Interviewer: A leucine on a loop of our target, a YraN family protein from Actinomycetaceae, offers both its greasy side chain and its polar backbone to a 66-residue minibinder.

The target sequence is: MSVNITTDTTQKIGRNGEAAAARFLEQRGYAIVAANWRNGRDGEIDLIATIDDLIVFVEVKTRRRIGAHGALEAVSPLKLARMQRVALAWLAHAGELSARYRFDVIGVHVAPGLEPAFAWLQDVAQ

The starting binder is: SREAKARNLLNNARLFAGFAENPATAEQRQSMLDLLGQVIRKFRRDHPGDTRIDPYVAARERISRL

A model of the two together, with the target as the first chain:
Amino acid sequence: MSVNITTDTTQKIGRNGEAAAARFLEQRGYAIVAANWRNGRDGEIDLIATIDDLIVFVEVKTRRRIGAHGALEAVSPLKLARMQRVALAWLAHAGELSARYRFDVIGVHVAPGLEPAFAWLQDVAQ
Amino acid sequence: SREAKARNLLNNARLFAGFAENPATAEQRQSMLDLLGQVIRKFRRDHPGDTRIDPYVAARERISRL
Repeated sequence: MSVNITTDTTQKIGRNGEAAAARFLEQRGYAIVAANWRNGRDGEIDLIATIDDLIVFVEVKTRRRIGAHGALEAVSPLKLARMQRVALAWLAHAGELSARYRFDVIGVHVAPGLEPAFAWLQDVAQ
Repeated sequence: SREAKARNLLNNARLFAGFAENPATAEQRQSMLDLLGQVIRKFRRDHPGDTRIDPYVAARERISRL
């Protein structure tokens, strides 16, 4: 994905970050099988991806201000619990209740005219 | 492998039972119990005779009375 043309609204920055994270994963051999998947009142998962027999549930954190942020951090225990409930519902919905899976966080820093920068925390539910 | 899949189902049963035990709402409890039922049914179909699911069967019955 190209980020040479950017629109500086919070909504578009968030959507661009999720798209960039999806492309980042695709370039590394992952297939994106869902985005922004909701399970009623429990909330949503930003990206669901697969590689081989592994399903990866991804939280995407998008930032515009490079250098003004702290280190990429794992999700809070409350957010992780919500992600787990939504992910388990997706596994049931998809017929994948016996599948191997993992939770990741991808930080995406976007700026006008610059390529996105990525930070990737794998397996944050451990 | 078949054993790896069994262990994944048991781990999911543990998580569903835990969420059903301590729900934020009665609605969430019921949703988690329904999903636990689905995991139990799949485990019994795919791994007949494997008793490792029994604690989660019991947990589902107990929690359903809360």

How do they meet?

Designer: That leucine is L97. The binder's first and second helices lie against its loop and a target helix carrying R85 and L88. Every structure and every statement about binding here comes from computation, with no measurement behind it.

Interviewer: Each variant is compared with the best design so far, the parent sequence. What happens with N8T+F19M?

Designer: On binder helix 1, N8 hydrogen-bonds to the backbone of target S98, while F19 rests against target A81, Q84, R85 and L88. The variant is predicted to bind much more weakly, with no reliable placement on the target. Threonine may be too short and methionine may cover less surface, but their effects cannot be separated.

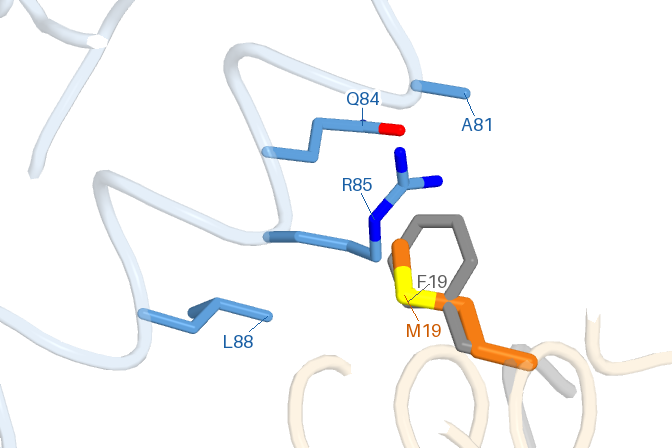
F19M beside target A81, Q84, R85 and L88, with the old side chain gray, the new one orange and target residues blue. Dashes in these pictures mark polar contacts in a single prediction; a bond that most other predictions lack is treated as absent in the text.

Interviewer: And N8Y alone?

Designer: This replaces the small amide touching target S98 with an aromatic ring. The predicted effect is strongly negative, and the complex is too uncertain to read contacts from. Tyrosine probably cannot reproduce the backbone hydrogen bond in the same space.

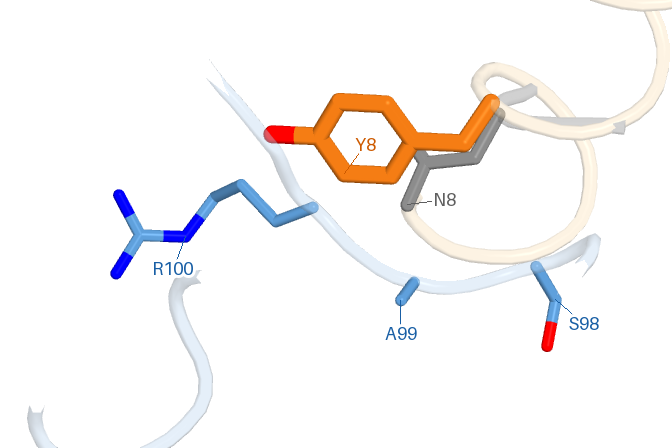
N8Y beside target S98, A99 and R100.

Interviewer: What about L15E+F19Y?

Designer: Binder L15 and F19, a turn apart on helix 1, both touch target L88. The pair is predicted to weaken binding greatly, and no dependable arrangement emerges. A charge and a hydroxyl may be costly to bury near that leucine, though either substitution could be responsible.

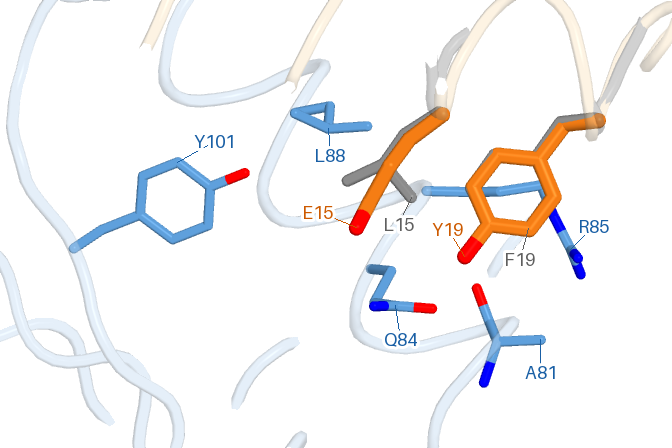
L15E+F19Y laid onto the parent's pose, with target A81, Q84, R85, L88 and Y101.

Interviewer: How does M32R fare?

Designer: M32, on binder helix 2, lies against target R85. This variant is predicted to bind worse. Its contacts are uncertain, but repulsion between the two arginines is a plausible cause.

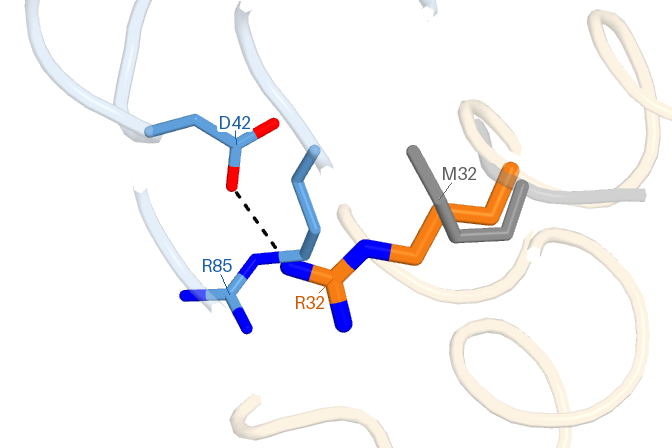
M32R beside target D42 and R85.

Interviewer: What does L35I do?

Designer: L35, also on helix 2, touches target A89. The predicted effect is negative, although isoleucine keeps that contact and adds target A92. The contacts do not explain this; isoleucine's branching near the backbone may suit the helix less well.

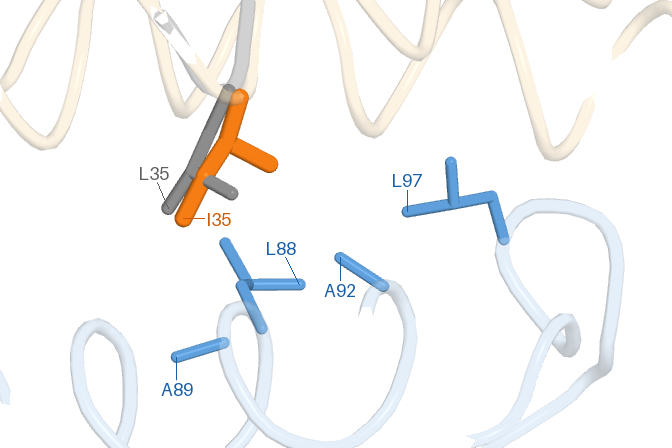
L35I beside target L88, A89, A92 and L97.

Interviewer: And V39L?

Designer: V39 sits a turn further along helix 2, against target L97. The variant is predicted to bind much more tightly and becomes the parent sequence. Leucine touches the same partner, so its longer reach probably makes a snugger hydrophobic fit. It also tends to favor helices more than valine does.

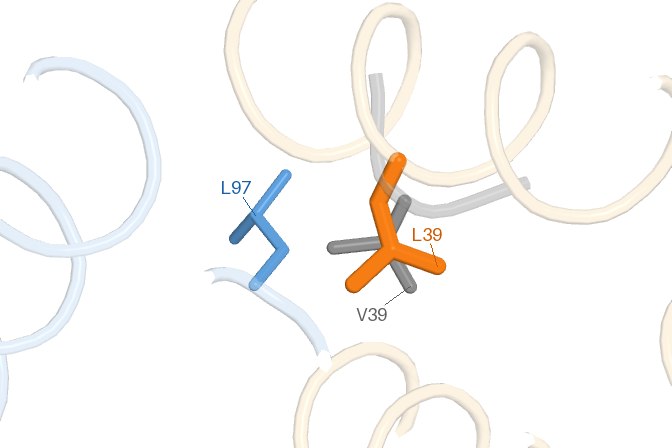
V39L beside target L97.

Interviewer: With L39 carried forward, what about L9K?

Designer: Binder L9 meets target L97 and S98 from helix 1. Lysine there is predicted to weaken binding sharply, leaving the binder's position unresolved. It likely brings a charge into a spot where the two leucines shield each other from water.

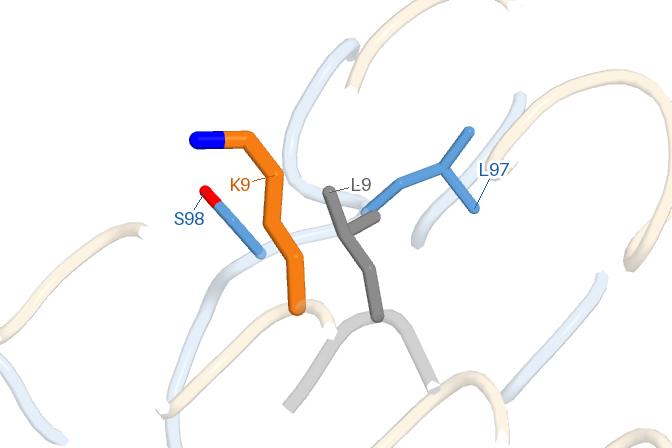
L9K beside target L97 and S98.

Interviewer: What comes of F16H+K42Y?

Designer: In this parent, F16 on helix 1 touches target L88 and L97, while K42 on helix 2 only grazes target L97 and S98. The variant is predicted to bind far worse, without a trustworthy pose. Polar histidine may be a poor partner for the leucines, but the tyrosine could contribute too.

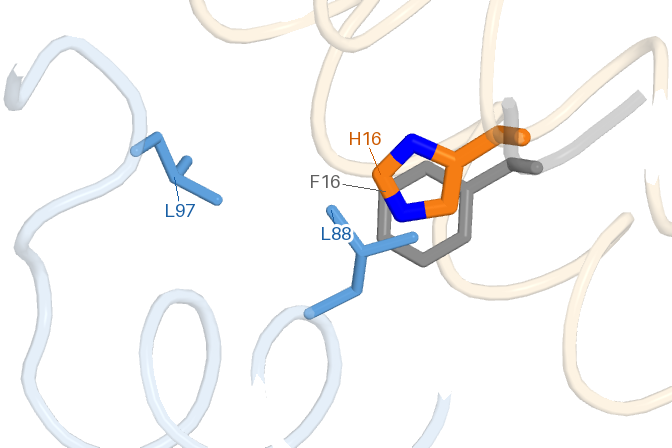
F16H beside target L88 and L97.

Interviewer: How about L9N?

Designer: The leucine against target L97 and S98 now gives way to a neutral amide of similar size. The predicted effect is strongly negative, and no contacts can be assigned with confidence. Taken with L9K, this suggests that losing hydrophobic surface matters even when no charge is added.

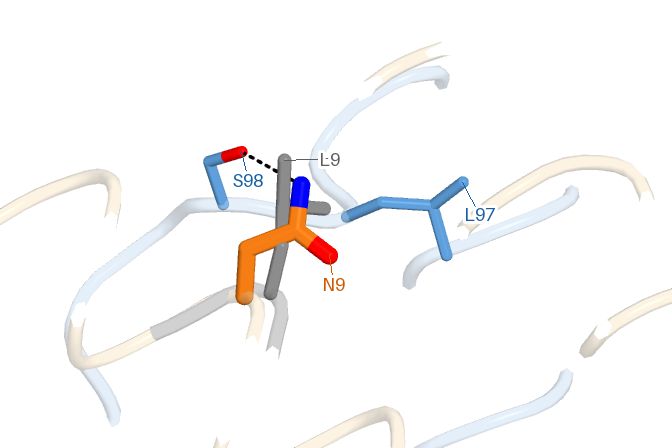
L9N beside target L97 and S98.

Interviewer: And K5E?

Designer: K5, near the start of binder helix 1, leans on target S98. Reversing its charge is predicted to weaken binding. Glutamate still touches S98, so the contacts offer no explanation, though longer-range electrostatics might.

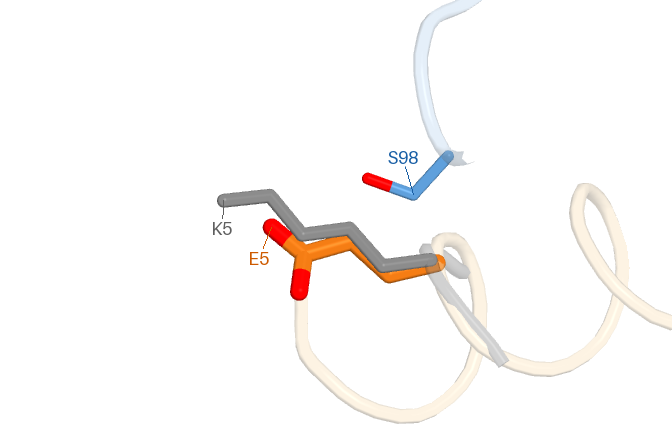
K5E beside target S98.

Interviewer: What happens with F16Y?

Designer: This adds a hydroxyl to the ring lying against target L88 and L97. The variant is predicted to bind much more weakly, with no convincing docked arrangement. The hydroxyl may crowd the site or be buried without a hydrogen-bond partner.

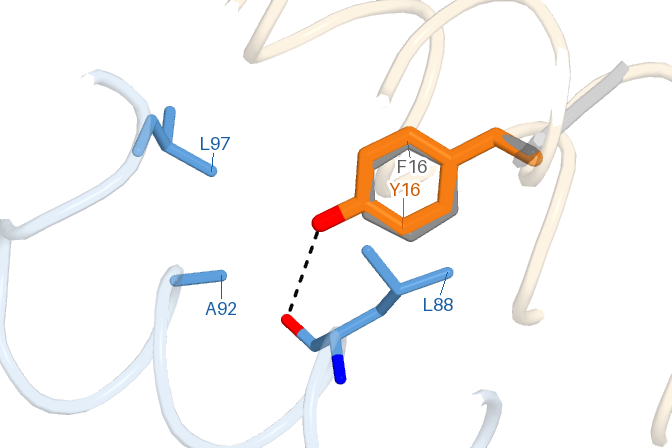
F16Y beside target L88, A92 and L97.

Interviewer: What does L39A do?

Designer: It trims the leucine facing target L97 to a methyl group. The predicted effect is large and negative. Alanine hardly reaches L97, and binder L9 loses its contact with target S98. The order of alanine, valine and leucine suggests that filling this space matters, perhaps also to steady neighboring contacts.

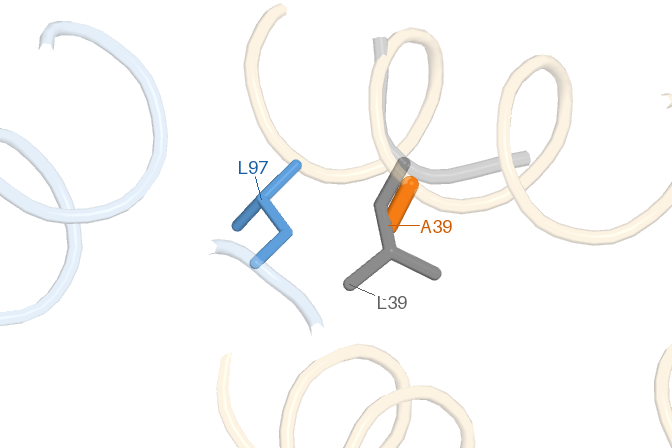
L39A beside target L97.

Interviewer: How does F19R+Q28E fare?

Designer: Binder F19 covers the target helix around R85, while Q28 on helix 2 touches R85 and hydrogen-bonds to target D42. The pair is predicted to bind much worse, and its geometry is uncertain. Each substitution could bring like charges together, arginine near R85 and glutamate near D42, but neither is tested alone.

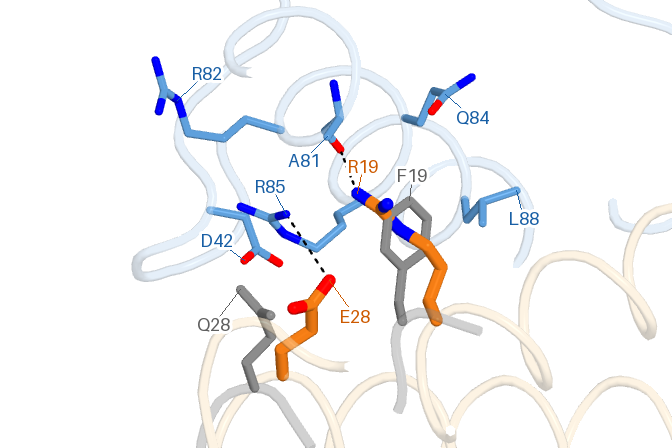
F19R+Q28E beside target D42, A81, R82, Q84, R85 and L88.

Interviewer: And L15V?

Designer: Binder L15 rests on target L88. Shortening it is predicted to weaken binding greatly. Valine still touches L88, but binder N12 no longer nestles against target L88 and Y101. The shorter, branched side chain may shift how helix 1 sits, so that the cost appears at a neighbor.

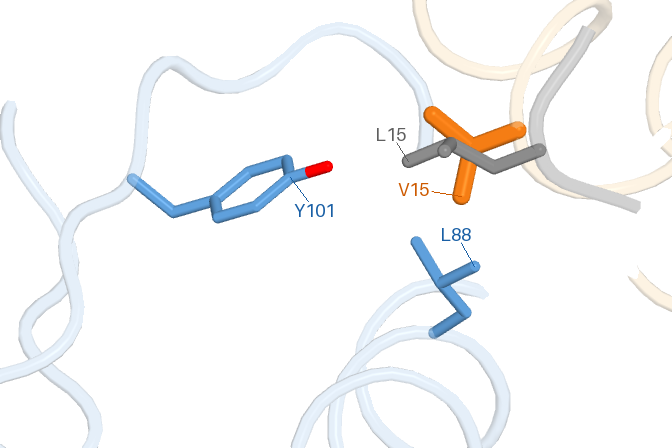
L15V beside target L88 and Y101.

Interviewer: What about L15M+Q28L?

Designer: These replace the leucine on target L88 and the glutamine that meets target D42 and R85. The variant is predicted to bind far more weakly and cannot be placed reliably. Leucine's side chain cannot hydrogen-bond to D42, a plausible cost, although methionine may share the blame.

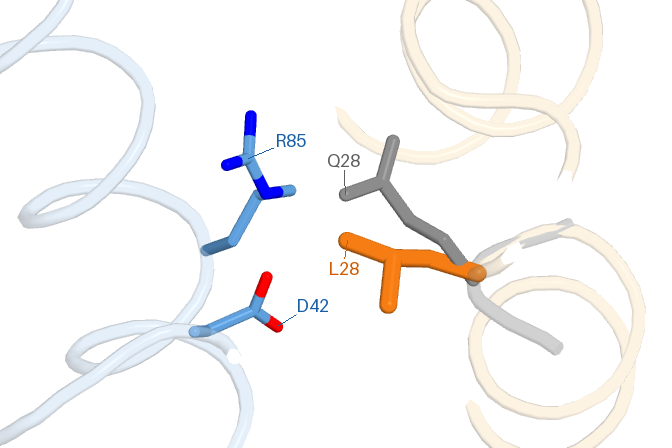
Q28L laid onto the parent's pose, with target D42 and R85.

Interviewer: What comes of F16L+S31H?

Designer: Binder F16 touches target L88 and L97, whereas S31 on helix 2 has no consistent partner. The pair is predicted to strengthen binding, and both substitutions join L39 in the parent sequence. L16 touches only L88, H31 hydrogen-bonds to N39 on a target strand, and binder L15 loses its contact with L88. The new bond may help while leucine keeps position 16 nonpolar, but neither can be credited alone.

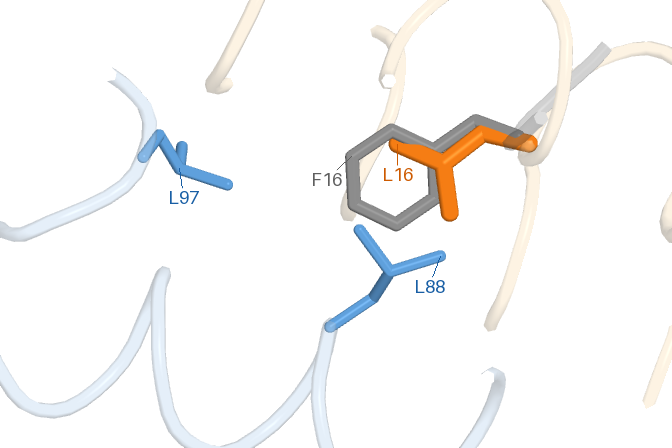
F16L beside target L88 and L97.

Interviewer: From that parent, what does L9Y+F19V do?

Designer: Binder L9 lies against target L97 and S98, and F19 spans target A81, Q84, R85 and L88. The predicted effect is strongly negative. Y9 keeps the loop contacts, but V19 reaches only R85. Binder Q28 and M32 also come away from R85, and H31 loses its bond to target N39. Removing the broad ring may unseat helix 2, though the bulkier tyrosine could also shift the binder.

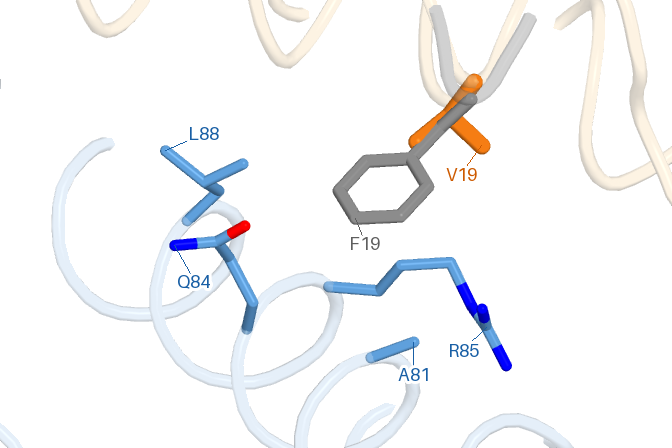
F19V beside target A81, Q84, R85 and L88.

Interviewer: Which design comes out best overall?

Designer: The one carrying F16L+S31H+V39L. It is predicted to bind much more tightly than the start, and its interface is modelled with confidence.

Its sequence is: SREAKARNLLNNARLLAGFAENPATAEQRQHMLDLLGQLIRKFRRDHPGDTRIDPYVAARERISRL

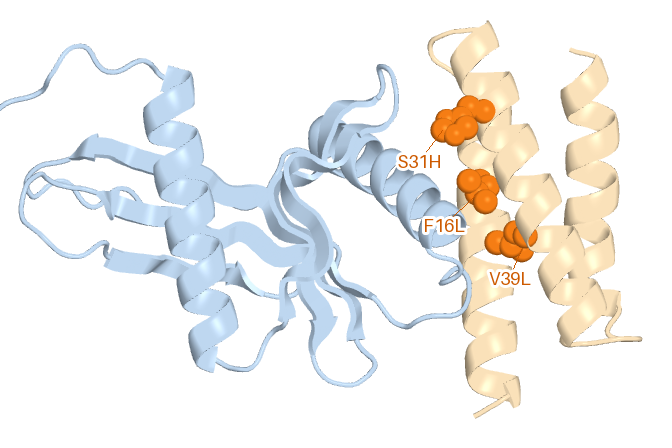
The final complex, with the target pale blue, the binder pale orange and the side chains from F16L+S31H+V39L as orange spheres.

Interviewer: So what does this target want from a binder?

Designer: The predictions favor well-fitted nonpolar side chains at the center. Binder leucines at 9 and 39 meet target L97, while L16, F19, M32 and L35 cover the target helix around R85, L88 and A89. Phenylalanine also serves at 16. Every variant replacing F19 is predicted to bind much worse, though each carries a second substitution.

Around that center, they favor hydrogen-bonding side chains: binder N8 to the target's S98 backbone, N12 to its L97 backbone and Y101, Q28 to its D42, and H31 to its N39. N12 is never varied, and H31 is supported only together with L16.

They disfavor polar groups at binder positions 9 and 16, tyrosine at 8, glutamate at 5, arginine at 32 and short side chains at 39. Even among nonpolar residues shape appears to count, since the predictions prefer leucine to valine at 15 and 39, and to isoleucine at 35.